# Mutations in a minibinder against a Zn-ribbon OB-fold protein

The target was a Zn-ribbon domain-containing OB-fold protein from Actinomycetota. Its site consisted of the exposed edge of a β-strand, the largely nonpolar sheet face beside it and several nearby loops.

Target sequence: MTTTAARPAAPPRPLPDEDSREYWAALREHRITLQACTSCNRRRFPATPSCPYCAHPEWSEEEAAGTGTVYSYIVVHRAFDAAFAADVPYTVATVDLDGGGRMVARMDTTPAIGARVAPDFVDHPEWTELRFRDQETA

The binder was a 63-residue minibinder with a short strand followed by two helices.

Starting sequence: GKKRKRGAEIDLDFPVPVEFHPIMMRIVLDFLEHYDADDEEDVKKLIERIEKAYEEWKKKRNQ

All structures and outcomes described here were computed, and none was tested at the bench. Each mutant was made from, and compared with, the current lead, meaning the best design up to that point.

Mutant 1. What L12F did, basically, was sharply reduce predicted binding relative to the starting design. Leu12, on the binder's strand, rested against target Val76 and shared a backbone hydrogen bond with target His77. Phenylalanine kept both interactions, so the contacts did not explain the loss, although a broad, rigid ring may have fitted less comfortably than leucine.

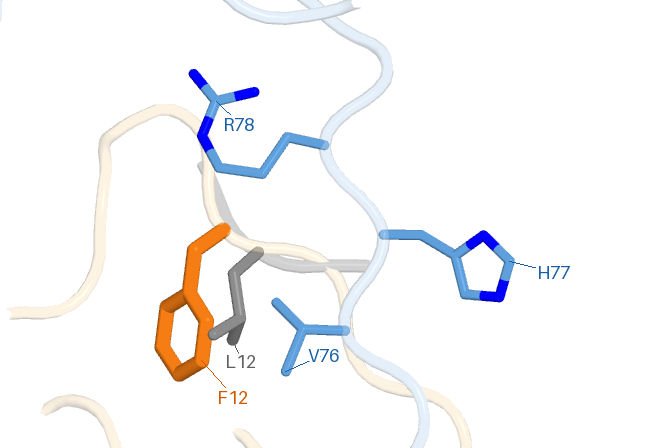
L12F beside target Val76, His77 and Arg78, with the old side chain in gray, the new one in orange and target residues in blue. Each close-up shows one of several predicted models, with close polar atoms joined by dashes; the discussion ignores those that don't recur across predictions.

Mutant 2. D11Y together with H21F was favorable for predicted binding. On the binder's strand, Asp11 had only grazed target His77, whereas tyrosine lay against both His77 and Ala79. In the first helix, His21 had touched target Val92, and phenylalanine extended this to Tyr90, Ala105 and Arg106. Both rings probably buried more surface, though their contributions could not be separated. This mutant became the current lead.

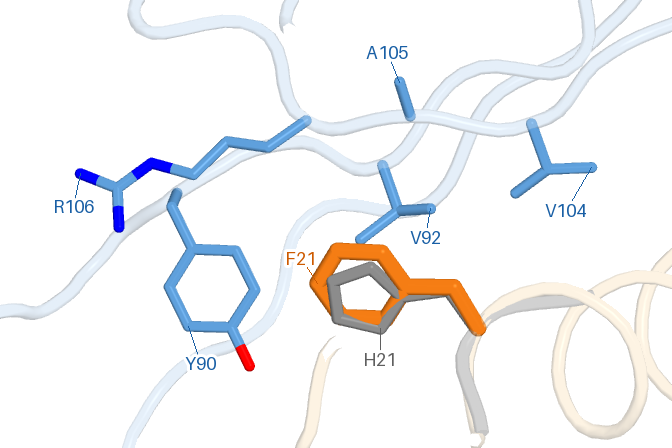
H21F among target Tyr90, Val92, Val104, Ala105 and Arg106.

Mutant 3. The effect of E9L on modelled target engagement was a reduction relative to the current lead. Glu9, on the binder's strand, lay against target Val75 and hydrogen-bonded to His77. Leucine touched both residues but could not form that side-chain bond, suggesting that the polar interaction was worth more here than extra nonpolar contact.

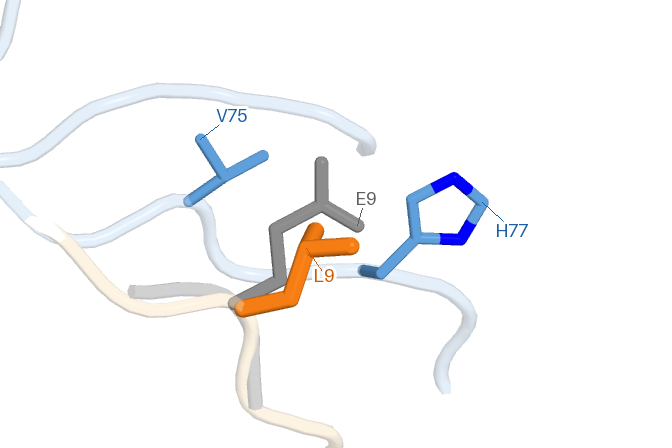
E9L next to target Val75 and His77.

Mutant 4. The I10Q mutant's predicted affinity was, seemingly, far lower than that of the current lead. Binder Ile10 had nestled against target Ile74 and Val76 while its backbone paired with Val75 and His77. The mutant could not be placed reliably on the target, leaving its contacts unknown. A polar amide was probably a poor match for those two hydrocarbon side chains.

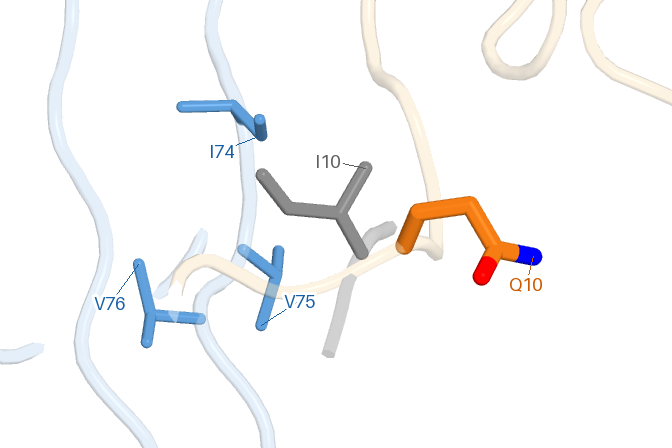
I10Q with target Ile74, Val75 and Val76.

Mutant 5. Against the target, the mutant with L46R and R61K was predicted to perform worse than the current lead. Both positions lay in the binder's second helix. Leu46 had brushed target Ile74, and arginine found no lasting partner. Lys61 replaced Arg61's packing against target Leu15 with a hydrogen bond to that residue's backbone, while binder Arg6 lost its backbone bond to target Ser72. Neither mutation could be singled out as the cause.

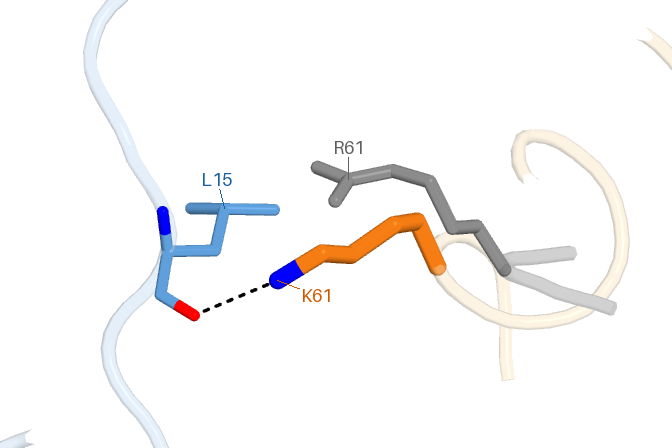
R61K beside target Leu15.

Mutant 6. What L12R did was greatly weaken predicted binding. In the current lead, Leu12 sat against target Val76, with backbone hydrogen bonds to His77 and Ala79. With arginine, no dependable arrangement of the complex emerged. A long, charged side chain presumably could not stand in for a compact aliphatic one beside the valine.

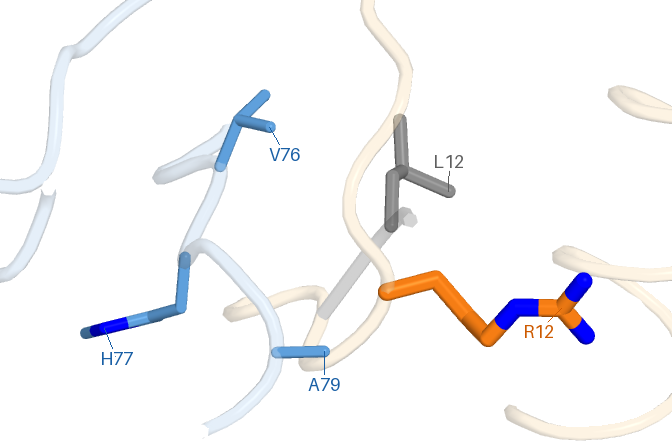
L12R with target Val76, His77 and Ala79.

Mutant 7. E9K combined with R61K was unfavorable for modelled binding. Binder Lys9 touched target His77 but had neither glutamate's hydrogen bond to it nor its contact with Val75. Binder Lys61 only skimmed target Leu15, which arginine had leaned on. Either change might have been responsible, and the result was consistent with a preference for glutamate at position 9.

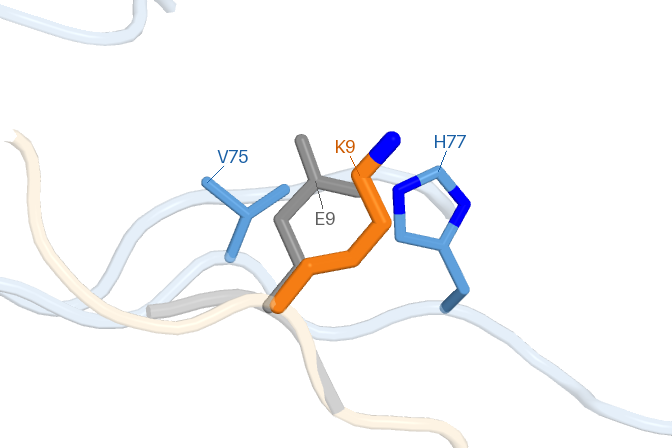
E9K alongside target Val75 and His77.

Mutant 8. With E9V and L12Y, computed target engagement fell far below that of the current lead. Binder Val9 still met target Val75 but gave up the hydrogen bond to His77. Binder Tyr12 stayed on target Val76 and gained a hydrogen bond to Tyr90, while its backbone remained paired with His77 and let go of Ala79. The new bond did not rescue the pair, and, as with L12F, an aromatic ring may have been the wrong shape.

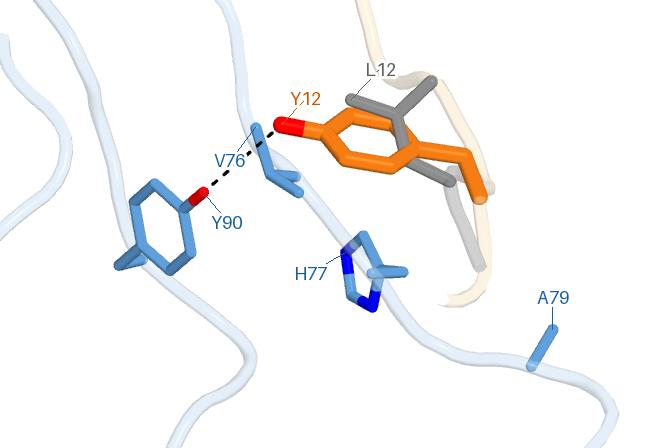
L12Y near target Val76, His77, Ala79 and Tyr90.

Mutant 9. The mutant with V16P and E19N appeared to have a lower predicted affinity than the current lead. Binder position 16, in the loop before the first helix, stayed in marginal contact with target Tyr90. Within that helix, Asn19 kept glutamate's contact with target Pro14 and its hydrogen bond to the Leu15 backbone. Binder Phe21, however, lost target Tyr90 and Arg106, so the cost may have been indirect, through a change in how the helix sat.

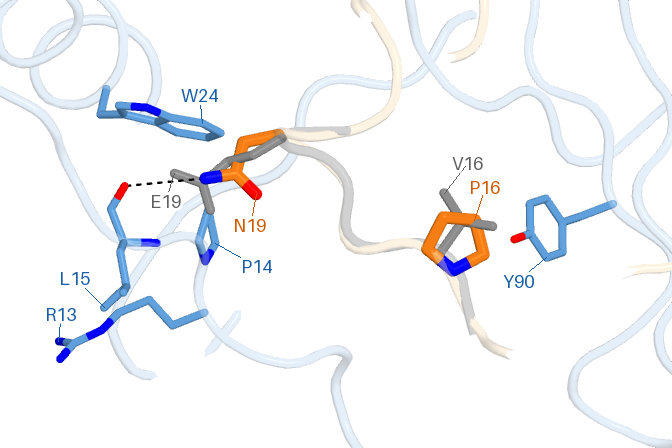
V16P and E19N with target Arg13, Pro14, Leu15, Trp24 and Tyr90.

Mutant 10. The mutant carrying R4A and M25L was predicted to fare much worse against the target than the current lead. Position 4, in the binder's opening loop, made no stable contact before or after. In the first helix, Leu25 met the same target residues as Met25, namely Tyr73, Ile74, Val92 and Val104. Binder Arg6 lost its backbone bond to target Ser72, but the contacts did little to explain so large a drop. Flexible, unbranched methionine may have filled this nonpolar patch better.

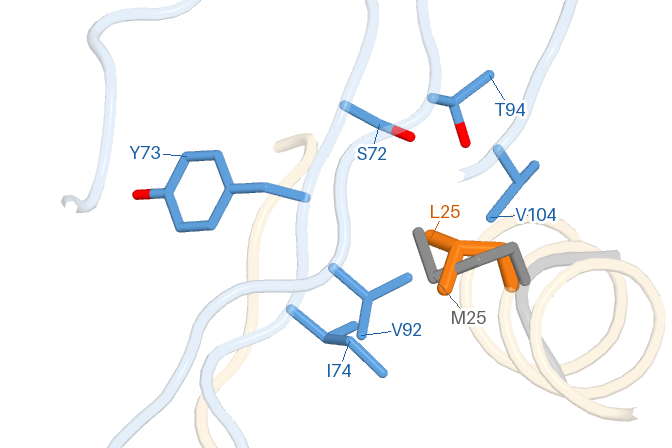
M25L among target Tyr73, Ile74, Val92 and Val104.

Mutant 11. What E9R and I10S did, in essence, was severely reduce expected binding. Binder Arg9 scarcely reached target Val75 and His77, losing glutamate's hydrogen bond. Binder Ser10 kept its backbone pairing but none of isoleucine's packing against target Ile74 and Val76. Further along, binder Tyr11 left target Ala79, and binder Leu12 lost its backbone bonds to His77 and Ala79. Strand pairing therefore seemed to depend on support from the side chains.

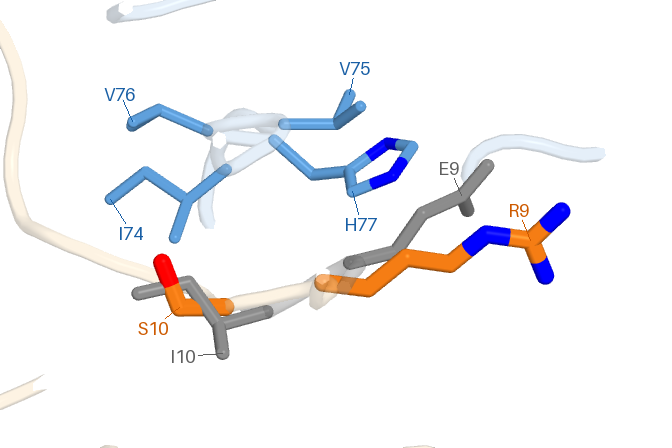
E9R and I10S along target Ile74, Val75, Val76 and His77.

Mutant 12. L32F was favorable for predicted binding. Leu32, late in the binder's first helix, had hardly reached target Ser72, and the larger phenylalanine settled against it, plausibly closing a gap at the rim of the interface. The gain came despite the loss of the backbone bond from binder Arg6 to Ser72, which suggested that this bond was dispensable. L32F joined D11Y and H21F in the current lead.

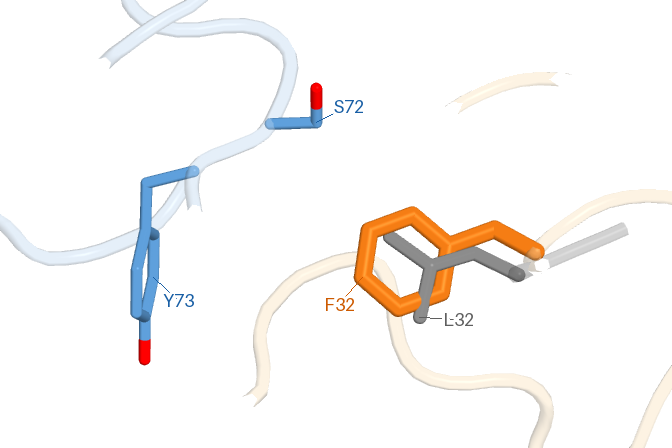
L32F beside target Ser72 and Tyr73.

Mutant 13. The effect of A8R and V16I on modelled target engagement was a large reduction. On the binder's strand, Arg8 retained alanine's backbone pairing with target Tyr73 and Val75, and in the following loop Ile16 made fuller contact with target Tyr90 than valine had. The binder shifted, however, and its Arg6 lost its hold on target Tyr71 and its packing against Ser72. Arginine's bulk at position 8 may have forced the move, though it was not tested alone.

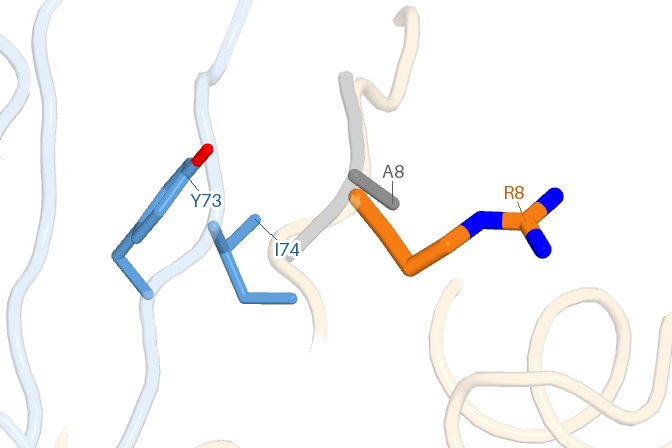
A8R next to target Tyr73 and Ile74.

Mutant 14. The R6I mutant's computed affinity seemed lower than that of the current lead. From the binder's opening loop, Arg6 had stretched across target Tyr71, Ser72 and Ile113, hydrogen-bonding to the Tyr71 backbone and pairing its own backbone with Tyr73. Isoleucine made only glancing contacts, and binder Phe32 also came away from target Ser72. The position apparently benefited from arginine's reach and polar tip.

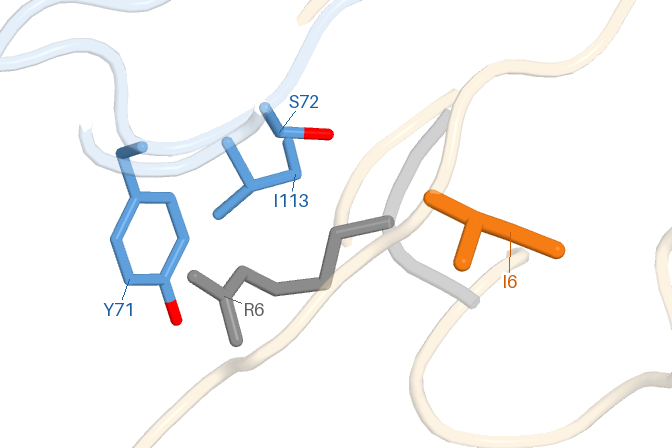
R6I with target Tyr71, Ser72 and Ile113.

Mutant 15. Against the target, the E19V mutant performed far worse than the current lead in the predictions. Binder Glu19 had rested on target Pro14 and hydrogen-bonded to the Leu15 backbone. Valine, whose side chain cannot make such a bond, turned up against target Val92 and Ala105 instead. This suggested that glutamate had helped position the first helix by tethering it to the target's N-terminal loop.

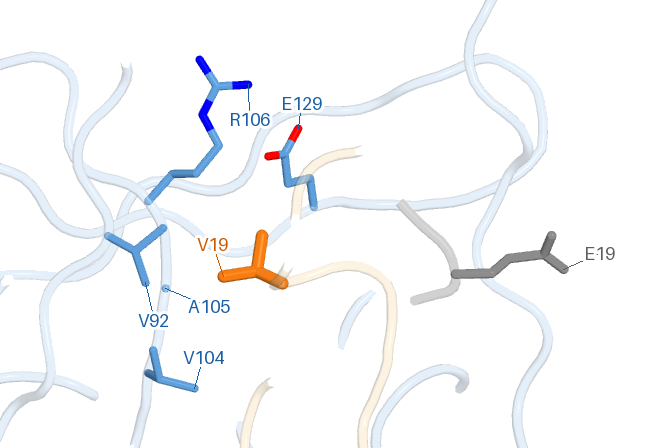
E19V, with the old binder laid onto the new pose, near target Val92, Val104, Ala105, Arg106 and Glu129.

Mutant 16. What G7N and L29N did, basically, was boost predicted binding. At the start of the binder's strand, Asn7 lay against target Tyr73, which glycine had only brushed. In the first helix, Asn29 kept leucine's contact with target Tyr71 and added hydrogen bonds to Ser72 and Thr94. An amide probably suited these hydroxyl-bearing neighbours better than a hydrocarbon, although either mutation could have supplied the gain. Both were carried into the current lead.

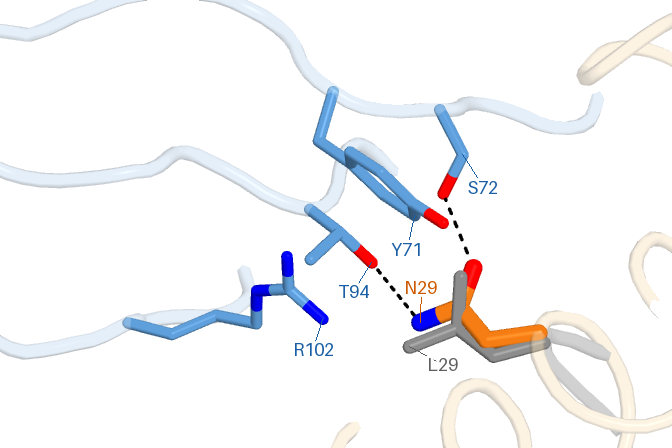
L29N among target Tyr71, Ser72, Thr94 and Arg102.

Mutant 17. L12S with M24F was strongly unfavorable for modelled binding. Binder Ser12 kept the backbone bond to target His77 but lost leucine's contact with Val76. In the first helix, Phe24 retained methionine's contacts with target Ile74 and Val92 and reached Val76 as well, while binder Phe21 lost target Tyr90. Given the earlier results at position 12, removing leucine was the likelier cause, though M24F may have contributed.

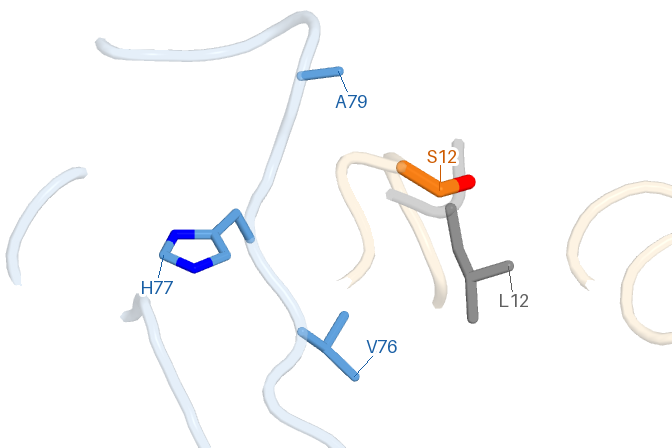
L12S beside target Val76, His77 and Ala79.

Mutant 18. With F21I and N29D, predicted target engagement was comparable to that of the current lead, which was retained. Binder Ile21 touched target Val104 in place of phenylalanine's spread over Tyr90, Val92, Ala105 and Arg106. Binder Asp29 preserved the contact with target Tyr71 and the hydrogen bonds to Ser72 and Thr94, and also pressed against Thr94. Both mutations may have been tolerated, or one may have offset the other.

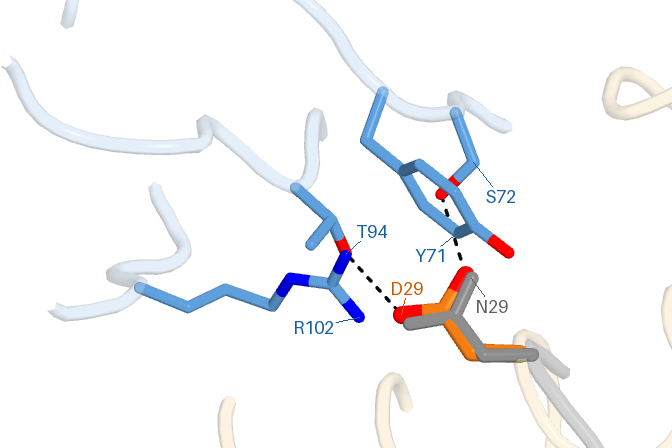
N29D with target Tyr71, Ser72, Thr94 and Arg102.

The best design overall was mutant 16, which carried G7N, D11Y, H21F, L29N and L32F. It was predicted to bind far better than the starting design, and its interface was modelled with confidence.

Final sequence: GKKRKRNAEIYLDFPVPVEFFPIMMRIVNDFFEHYDADDEEDVKKLIERIEKAYEEWKKKRNQ

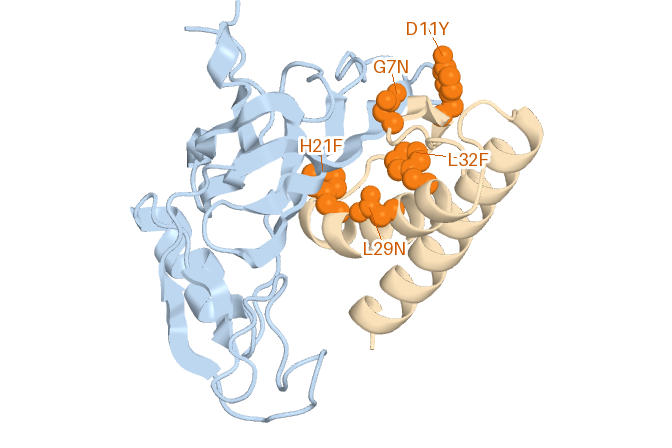
The whole final complex, with the target in pale blue, the binder in pale orange and side chains that differ from the start as orange spheres.

The predictions favored a binder strand paired with the target's edge from Tyr73 to His77, with aliphatic Ile10 and Leu12 covering target Ile74 and Val76. Polar replacements at either binder position, and aromatic ones at position 12, always came with large losses. A small residue also appeared preferable at binder position 8. Around this strand, the predictions favored keeping three hydrogen-bonding binder side chains: Arg6 for the target's Tyr71 backbone, Glu9 for its His77 and Glu19 for its Leu15 backbone. Swapping any of them for a branched nonpolar residue lowered predicted binding.

On the binder's first helix, the predictions favored nonpolar residues at positions 21 and 25 over the patch around target Val92 and Val104, with phenylalanine and methionine, respectively, the best supported. They also favored phenylalanine at position 32, against target Ser72. Evidence from paired mutations alone pointed to a short hydrogen-bonding side chain at binder position 29, facing target Ser72 and Thr94, and to Asn7 and Tyr11 on the binder's strand. In general, added contact was favored only where it left the strand's aliphatic core and the three polar anchors in place.